# An antibody Fv against a Flavobacteriales cupin

An arginine on one of the target's strands stood out at this site, with a cluster of antibody carboxylates gathered around it. The target was a cupin domain-containing protein from Flavobacteriales, and the binder was an antibody Fv. All structures and binding effects described here came from computational prediction, not from measurement.

Target sequence: MIRYNQLDSLHDSTKSLSVNVLFEGKEGVTRSLQINKDGILAEHITKTDAILICVTGEVVYEDEKNNLKTLKAGDFYKIEPQVKHWVKGIENSQLLLIK

Starting Fv: VH: EVQLVQSGAEVKKPGASVKVSCKASGYTFIYSNIYWVRQAPGQGLEWIGEIFAKYGGTNFNEKFKSRATLTVDTSTSTAYLELSSLRSEDTAVYYCARPFEEFYWGQGTLVTVSS VL: DIQMTQSPSSLSASVGDRVTITCKASQNVDDELAWFQQKPGKAPKGLIRSADDLLSGVPSRFSGSGSGTDFTLTISSLQPEDFATYYCQQYFNIPWTFGQGTKVEIK

Here is the predicted structure of the unmutated complex.
């Protein structure tokens, strides 16, 4: 079966963390993220609202306000601006960050 | 005040290992990342890797992944870089840094590798 | 790996000059671009994060602009303490990479 436009093809599968721009719209940018098992998107702050969507796999979102949310395929979380957060891979995961 | 204080200069022979420490103060250590960056004499800056203190999770520049070990001791708020199988081209000043928000840097640790 | 290319590699300028340094990324890094100043024998000092956010304690004569692949650091009126080497750095995708540096020298 031929697969076209797959998120995992945007990343080196051996990288524990990999980020690319998937789509640059007029008002915002959608990022494609790969976070493998035990990988980390470390300490981050967004300037504006953003939505993190787990497309495949499983990650944990955590922030300095003690919010902790496990995201599995199809789950999403709205990230509050100016709040320090980090995302840990529980399984090899493909995610979108929409701003 | 945020401070990152590194261990002193080291002189090593080829094939040896070096362990550089970086003691952090003035912020919540476990919520922060520590970068390691080096600068060879007269050269630019090269990122080695990072460690997130709470989980001990790491990301590496593949160039260093086989030789570099990053650790933290949360009880002392100290990060460590260990670089093994040293070569003369590893001679550099090694910096730790707390990235993002304000980009605080340690004072640097000169590691000299010579026969 | 994302290659960061700065222009120029060096420049000579006088106190009071407007200085512009550019940084080009080999691929889109969104706005995750920082600027650092480094003086001889010293650690780098952060100037700007997120392409255009001036860090605390940095003089307002420094400004940053750009997104995607093309970024600019501007010093509106060069001061004696600004003679240094300047680096851009992307923190969008690992490995985090630096430009080769731009040395700003007194004319």
């Amino acid at each position: 079966m031929i697969r076209y436009n797959q998120l995992d093809s945007l990343h080196d599968s051996t990288k524990s963390l990999s980020v690319n721009v998937l789509f640059e719209g007029k008002e915002g940018v959608t990022r494609s993220l790969q976070i493998n098992k035990d990988g980390i998107l470390a300490e981050h702050i967004t300037k504006t609202d953003a939505i993190l969507i787990c497309v495949t796999g499983e990650v944990v979102y955590e922030d300095e306000k003690n919010n902790l949310k496990t995201l599995k395929a199809g789950d999403f979380y709205k990230i509050e601006p100016q709040v320090k957060h980090w995302v840990k891979g529980i399984e090899n995961s493909q995610l979108l960050l929409i701003k | 005040e945020v401070q990152l204080v590194q261990s002193g200069a080291e002189v090593k022979k080829p094939g040896a290992s070096v362990k550089v420490s970086c003691k952090a103060s003035g912020y919540t250590f476990i919520y922060s990342n520590i970068y390691w960056v080096r600068q060879a004499p007269g050269q630019g800056l090269e990122w080695i890797g990072e460690i997130f203190a709470k989980y001990g999770g790491t990301n590496f520049n593949e160039k260093f992944k086989s030789r570099a070990t990053l650790t933290v001791d949360t009880s002392t708020s100290t990060a460590y870089l260990e670089l093994s199988s040293l070569r003369s081209e590893d001679t550099a000043v090694y910096y730790c840094a707390r990235p993002f928000e304000e980009f605080y840097w340690g004072q640097g640790t000169l590691v000299t590798v010579s026969s | 790996d994302i290659q960061m290319t700065q222009s120029p590699s060096s420049l000579s300028a006088s106190v009071g000059d407007r200085v512009t340094i550019t940084c080009k990324a080999s691929q889109n890094v969104d706005d995750e671009l920082a600027w650092f100043q480094q003086k001889p024998g010293k650690a780098p000092k952060g100037l700007i994060r997120s392409a255009d956010d001036l860090l605390s304690g940095v003089p307002s004569r420094f400004s940053g602009s750009g997104s995607g692949t093309d970024f600019t650091l501007t010093i509106s009126s060069l001061q004696p303490e600004d003679f240094a080497t300047y680096y851009c750095q992307q923190y969008f995708n690992i490995p985090w990479t630096f430009g080769q540096g731009t040395k700003v020298e007194i004319k």

Antibody residues are marked HC (heavy chain) or LC (light chain) and numbered sequentially along each chain; unmarked residues are the target's. The arginine was R31, which formed salt bridges with LC D30, LC D31 and LC E32. The heavy chain set aromatic rings against I40, A42 and W86, and against the loop carrying E43 and H44.

## The light-chain acids and the wider interface

The first variant was LC D53->E, at an aspartate that formed a salt bridge with K47. It was expected neither to help nor to hurt, and was not kept. The longer glutamate lay against K47 without the salt bridge, apparently an even trade.

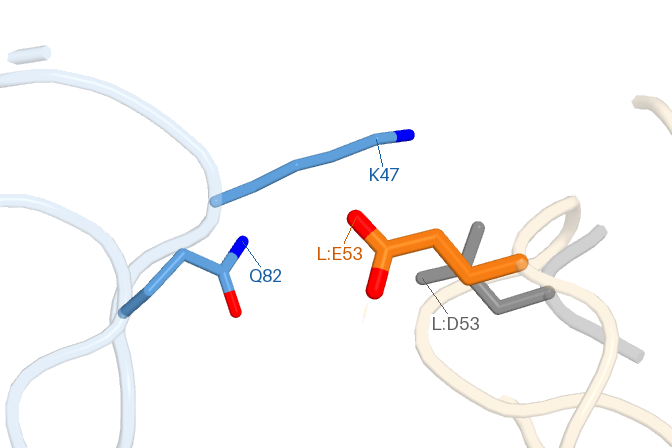
LC D53->E beside K47 and Q82, with the old side chain in gray, the new one in orange and target residues in blue. Each close-up shows one of several predicted models, with close polar atoms joined by dashes; only those that persist from model to model count as bonds in the text.

Next came HC Y55->W + LC D31->Y + LC E32->D + LC P95->H. HC Y55 hydrogen-bonded to E62 and rested on W86 and K88, both acids paired with R31, LC E32 also hydrogen-bonded to H44, and the proline grazed K15. Predicted stability was essentially unchanged, so the starting design stayed. The tryptophan lost E62 but reached I40, LC Y31 left R31 for K47 and K99, and LC D32 kept its salt bridge. New packing may have offset the lost polar contacts.

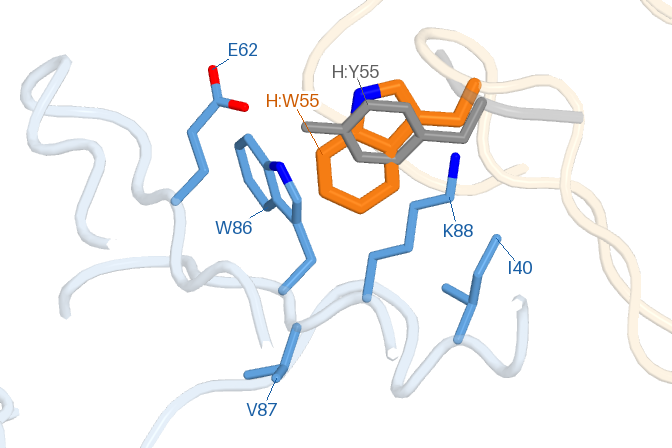
HC Y55->W with I40, E62, W86 and K88.

HC Y55->T + HC E101->S + LC N28->S + LC F92->V changed the same tyrosine, a glutamate skirting I45 and K84, an asparagine touching V21 and E24, and a phenylalanine spanning V19, N20, V21 and R31. This was predicted to destabilize the complex severely and was dropped. HC S101 gained a hydrogen bond to K84, but the threonine held only K88, the valine only V19, and LC S28 nothing steadily. Shrinking several side chains probably left too much surface uncovered.

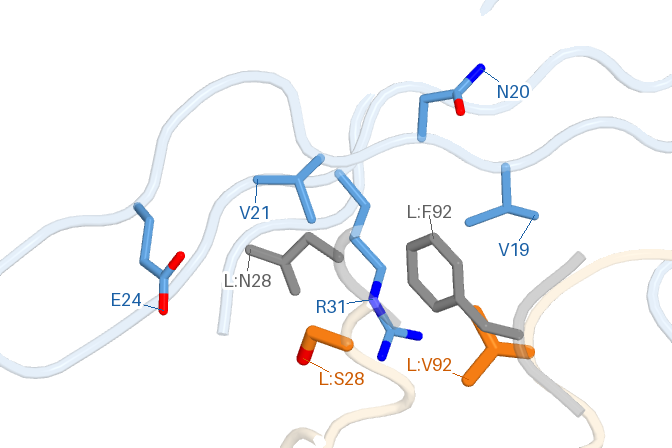
LC F92->V + LC N28->S with V19, N20, V21, E24 and R31.

In HC G57->A + HC E101->L + LC E32->D + LC D53->E, the heavy-chain residues had only brushed the target, the glycine at I40 and the glutamate at I45 and K84. The light-chain acids had paired with R31 and K47, respectively. The combination was expected to help and became the running best.

The alanine now packed against I40 and the leucine against I45. LC D32 kept the R31 salt bridge but lost H44, LC E53 and LC R49 hydrogen-bonded to Q82, and HC Y55 slipped off W86. Covering the isoleucines with nonpolar groups was a plausible source of the gain, though neither heavy-chain edit was tested alone.

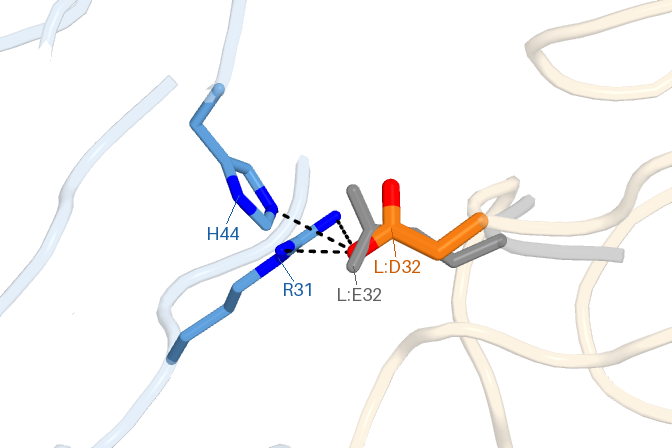
LC E32->D with R31 and H44.

## The heavy-chain face around target W86 and E43

HC Y31->W enlarged a ring that sat on W86. It made no appreciable difference to predicted stability and was set aside. The indole also reached E64 and N66, but these polar neighbours may have offered little reward for burial.

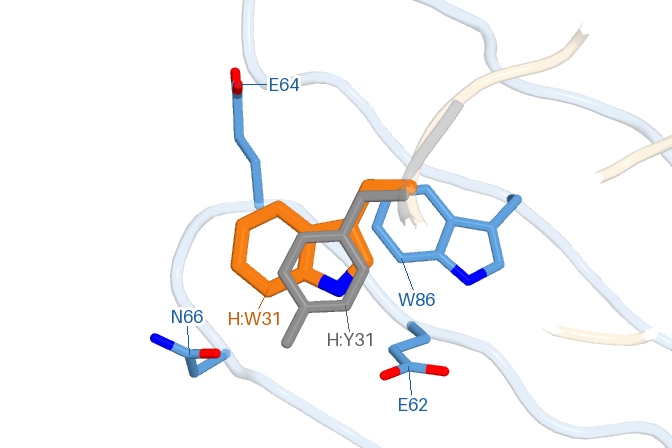
HC Y31->W with E62, E64, N66 and W86.

HC Y55->F removed the hydroxyl that bonded to E62 from a ring lying on K88. The expected effect was neutral, and tyrosine stayed. Phenylalanine packed on I40 and K88, suggesting that the hydrogen bond was dispensable while a ring remained.

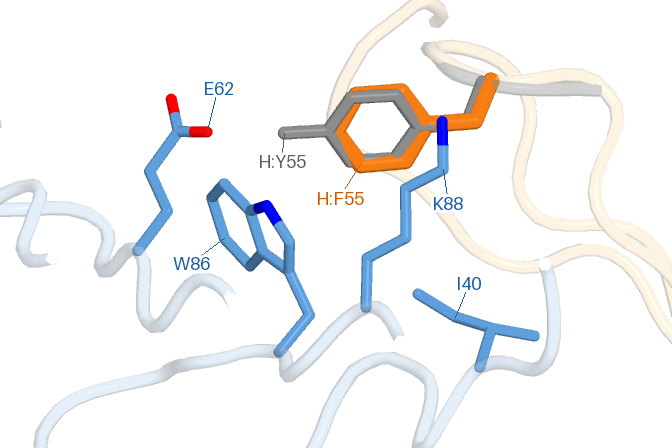
HC Y55->F with I40, E62, W86 and K88.

HC S32->T added a methyl group to a serine at the fringe of E43. Predicted binding held level, leaving the running best unchanged. Threonine made equally little contact.

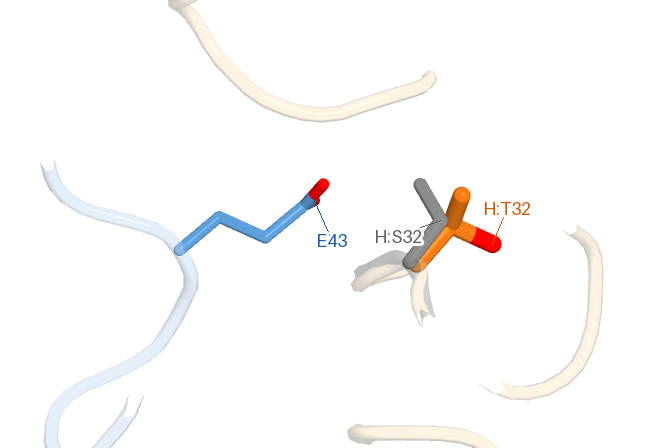
HC S32->T near E43.

With HC L101->F, the leucine covering I45 became aromatic. The complex was predicted to be about as stable as before, so leucine remained. The ring spread onto E43 and K84 while LC S50 lost its packing on K47; leucine perhaps already supplied enough nonpolar surface.

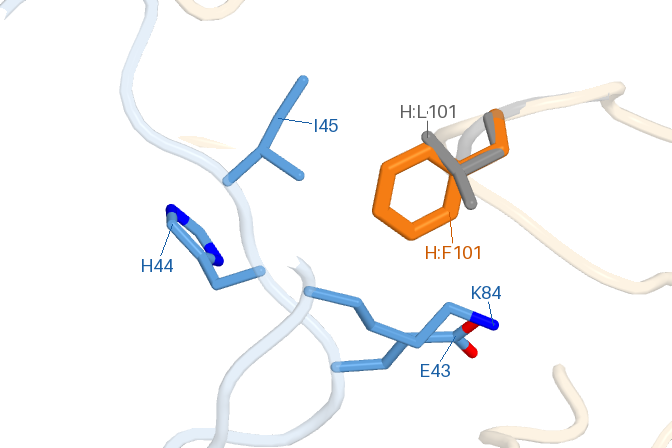
HC L101->F with E43, H44, I45 and K84.

HC N33->G + HC Y55->A + LC D31->S + LC D32->S replaced an asparagine lying on A42 and E43, the tyrosine at E62 and K88, and two aspartates paired with R31. LC D31 had also bridged to K47 and K99. The variant was expected to hurt badly and was discarded.

Glycine kept only a backbone hydrogen bond to E43, alanine held only K88, and neither serine formed a salt bridge. HC R98 also lost its pairing with E43. Removing negative charge from such a basic patch was a likely cost, inseparable here from the lost packing.

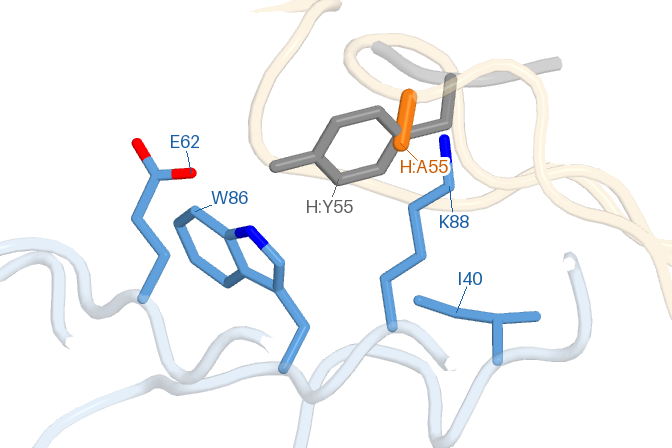
HC Y55->A with I40, E62, W86 and K88.

## CDR-L3, CDR-H3 and CDR-H1

LC N93->G removed a side chain that lay along S18 and V19, at a position hydrogen-bonded to the V19 backbone. No real change in stability was predicted, and the edit was not adopted. Glycine made no lasting contact, and LC I94 let go of K15, so this edge seemed to contribute little.

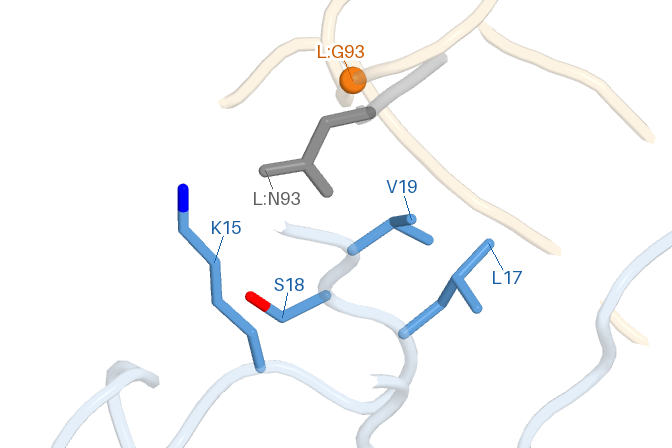
LC N93->G with K15, L17, S18 and V19.

The next variant was HC S32->N + HC F100->L + LC N28->D + LC S50->D. The old residues sat, respectively, near E43, on E43 and H44, against V21 and E24, and on K47. Together the edits were predicted to destabilize the complex and were rejected.

HC N32 bonded to K84 and LC D50 still packed on K47, but the leucine touched only E43, and the HC R98 salt bridge disappeared. LC D28 put a negative charge beside E24 where there had been a hydrogen bond. That repulsion may have contributed.

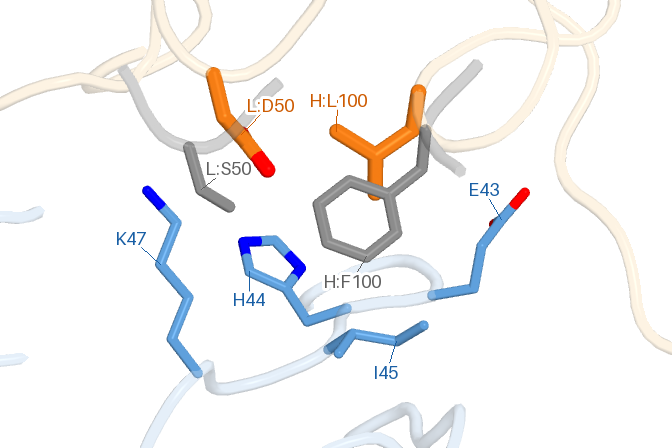
HC F100->L + LC S50->D with E43, H44, I45 and K47.

HC T28->N altered a residue with no persistent target contact. It was expected to leave binding much the same and was not retained. Asparagine did not engage the target either.

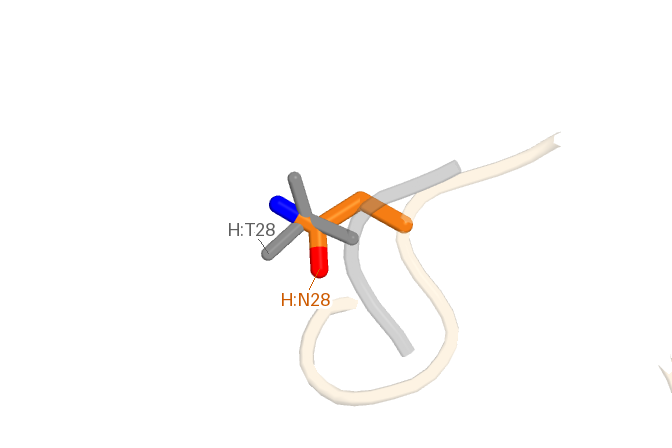
HC T28->N, with no target residue close enough to be drawn.

HC Y31->F took the hydroxyl off the ring resting on W86. The prediction was again neutral, and tyrosine stayed. Phenylalanine kept the packing, implying that the hydroxyl added little.

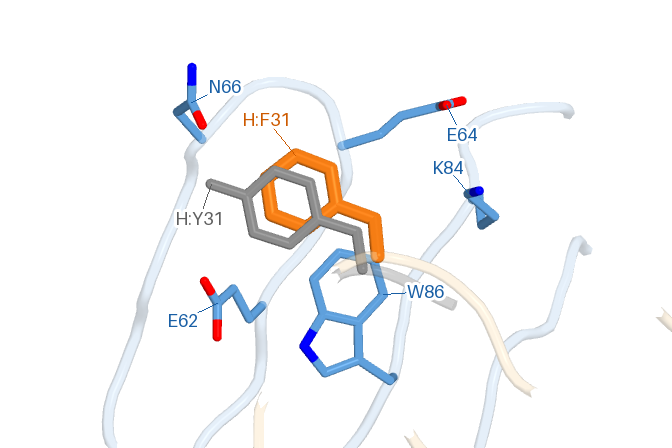
HC Y31->F with E64, N66, K84 and W86.

HC Y31->T + HC Y55->P + HC F100->Y + HC L101->R changed the residues on W86, on E62 and K88, on E43 and H44, and on I45, respectively. This set was expected to hurt and was left behind. HC Y100 gained a hydrogen bond to H44 and HC R101 a salt bridge to E64, while threonine still touched W86 and proline held only K88. The new polar contacts possibly failed to repay the loss of two aromatic rings.

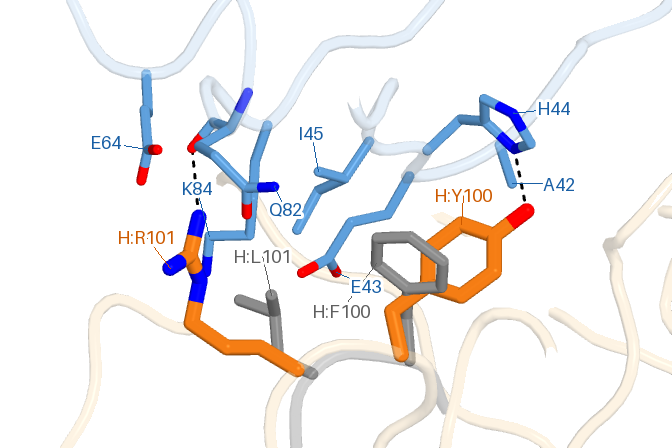
HC F100->Y + HC L101->R with E43, H44, I45, E64 and K84.

HC S32->R put a long, positive side chain where serine had skimmed E43. It was predicted neither to stabilize nor to destabilize the complex, so serine remained. The arginine paired with E43, but HC R98 lost that bridge and the new charge lay near K84. One partner had apparently just replaced another.

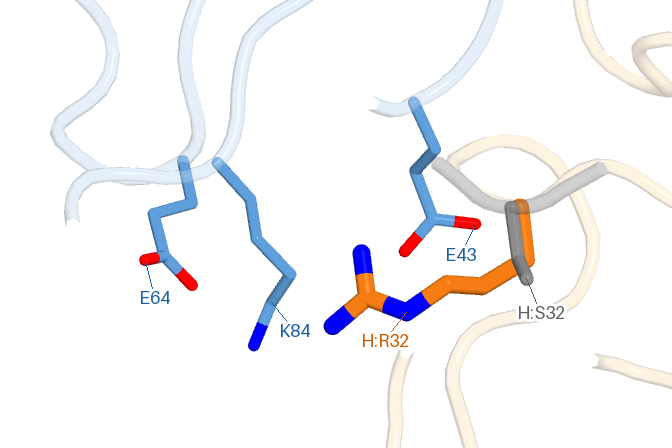
HC S32->R with E43, E64 and K84.

LC W96->Y changed a tryptophan that had no steady contact with the target. It was predicted to stabilize the complex and became the running best. Tyrosine only grazed L17, and HC F100 lost its packing on H44, so the contacts did not explain the gain. The smaller ring may have let neighbouring loops settle differently.

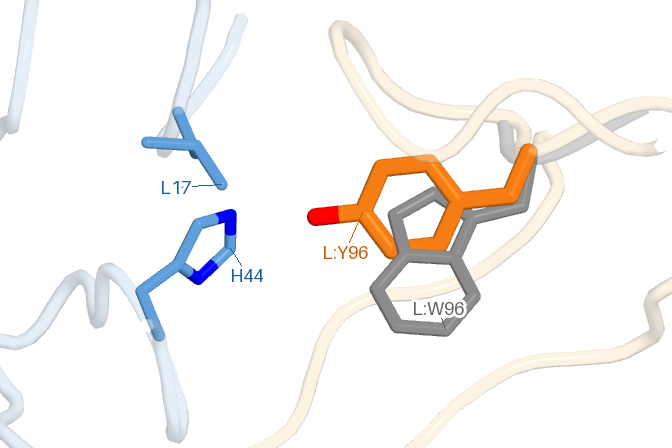
LC W96->Y with L17 and H44.

## The interface as a whole

The overall best carried HC G57->A + HC E101->L + LC E32->D + LC D53->E + LC W96->Y. It was predicted to form a much more stable complex than the starting Fv, with a confidently modelled interface.

Final Fv: VH: EVQLVQSGAEVKKPGASVKVSCKASGYTFIYSNIYWVRQAPGQGLEWIGEIFAKYGATNFNEKFKSRATLTVDTSTSTAYLELSSLRSEDTAVYYCARPFLEFYWGQGTLVTVSS VL: DIQMTQSPSSLSASVGDRVTITCKASQNVDDDLAWFQQKPGKAPKGLIRSADELLSGVPSRFSGSGSGTDFTLTISSLQPEDFATYYCQQYFNIPYTFGQGTKVEIK

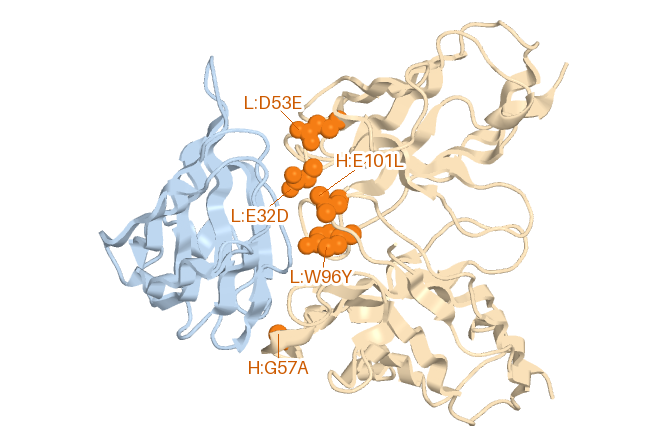
The final complex, with the target in pale blue, the binder in pale orange and side chains differing from the start as orange spheres.

The predictions favored acids at LC 30 to 32, facing R31 and K99, and at LC 52 and 53, beside K47. They also favored nonpolar cover for the target's exposed hydrophobic residues: HC F52 and HC A57 at I40, leucine or phenylalanine at HC 101 near I45, and LC F92 across V19 to V21. Aromatic rings suited HC 31 at W86 and HC 55 at K88, with neither hydroxyl essential. HC F100 stayed on the E43 loop, and tyrosine at LC 96 was the only edit predicted to help on its own.

The changes to avoid were seen only in combinations, so their individual costs remained uncertain. The predictions argued against replacing the ring at HC 55 or LC 92 with a small side chain, stripping the acids from around R31, leaving E43 without an arginine partner, and placing an acid at LC 28 beside E24.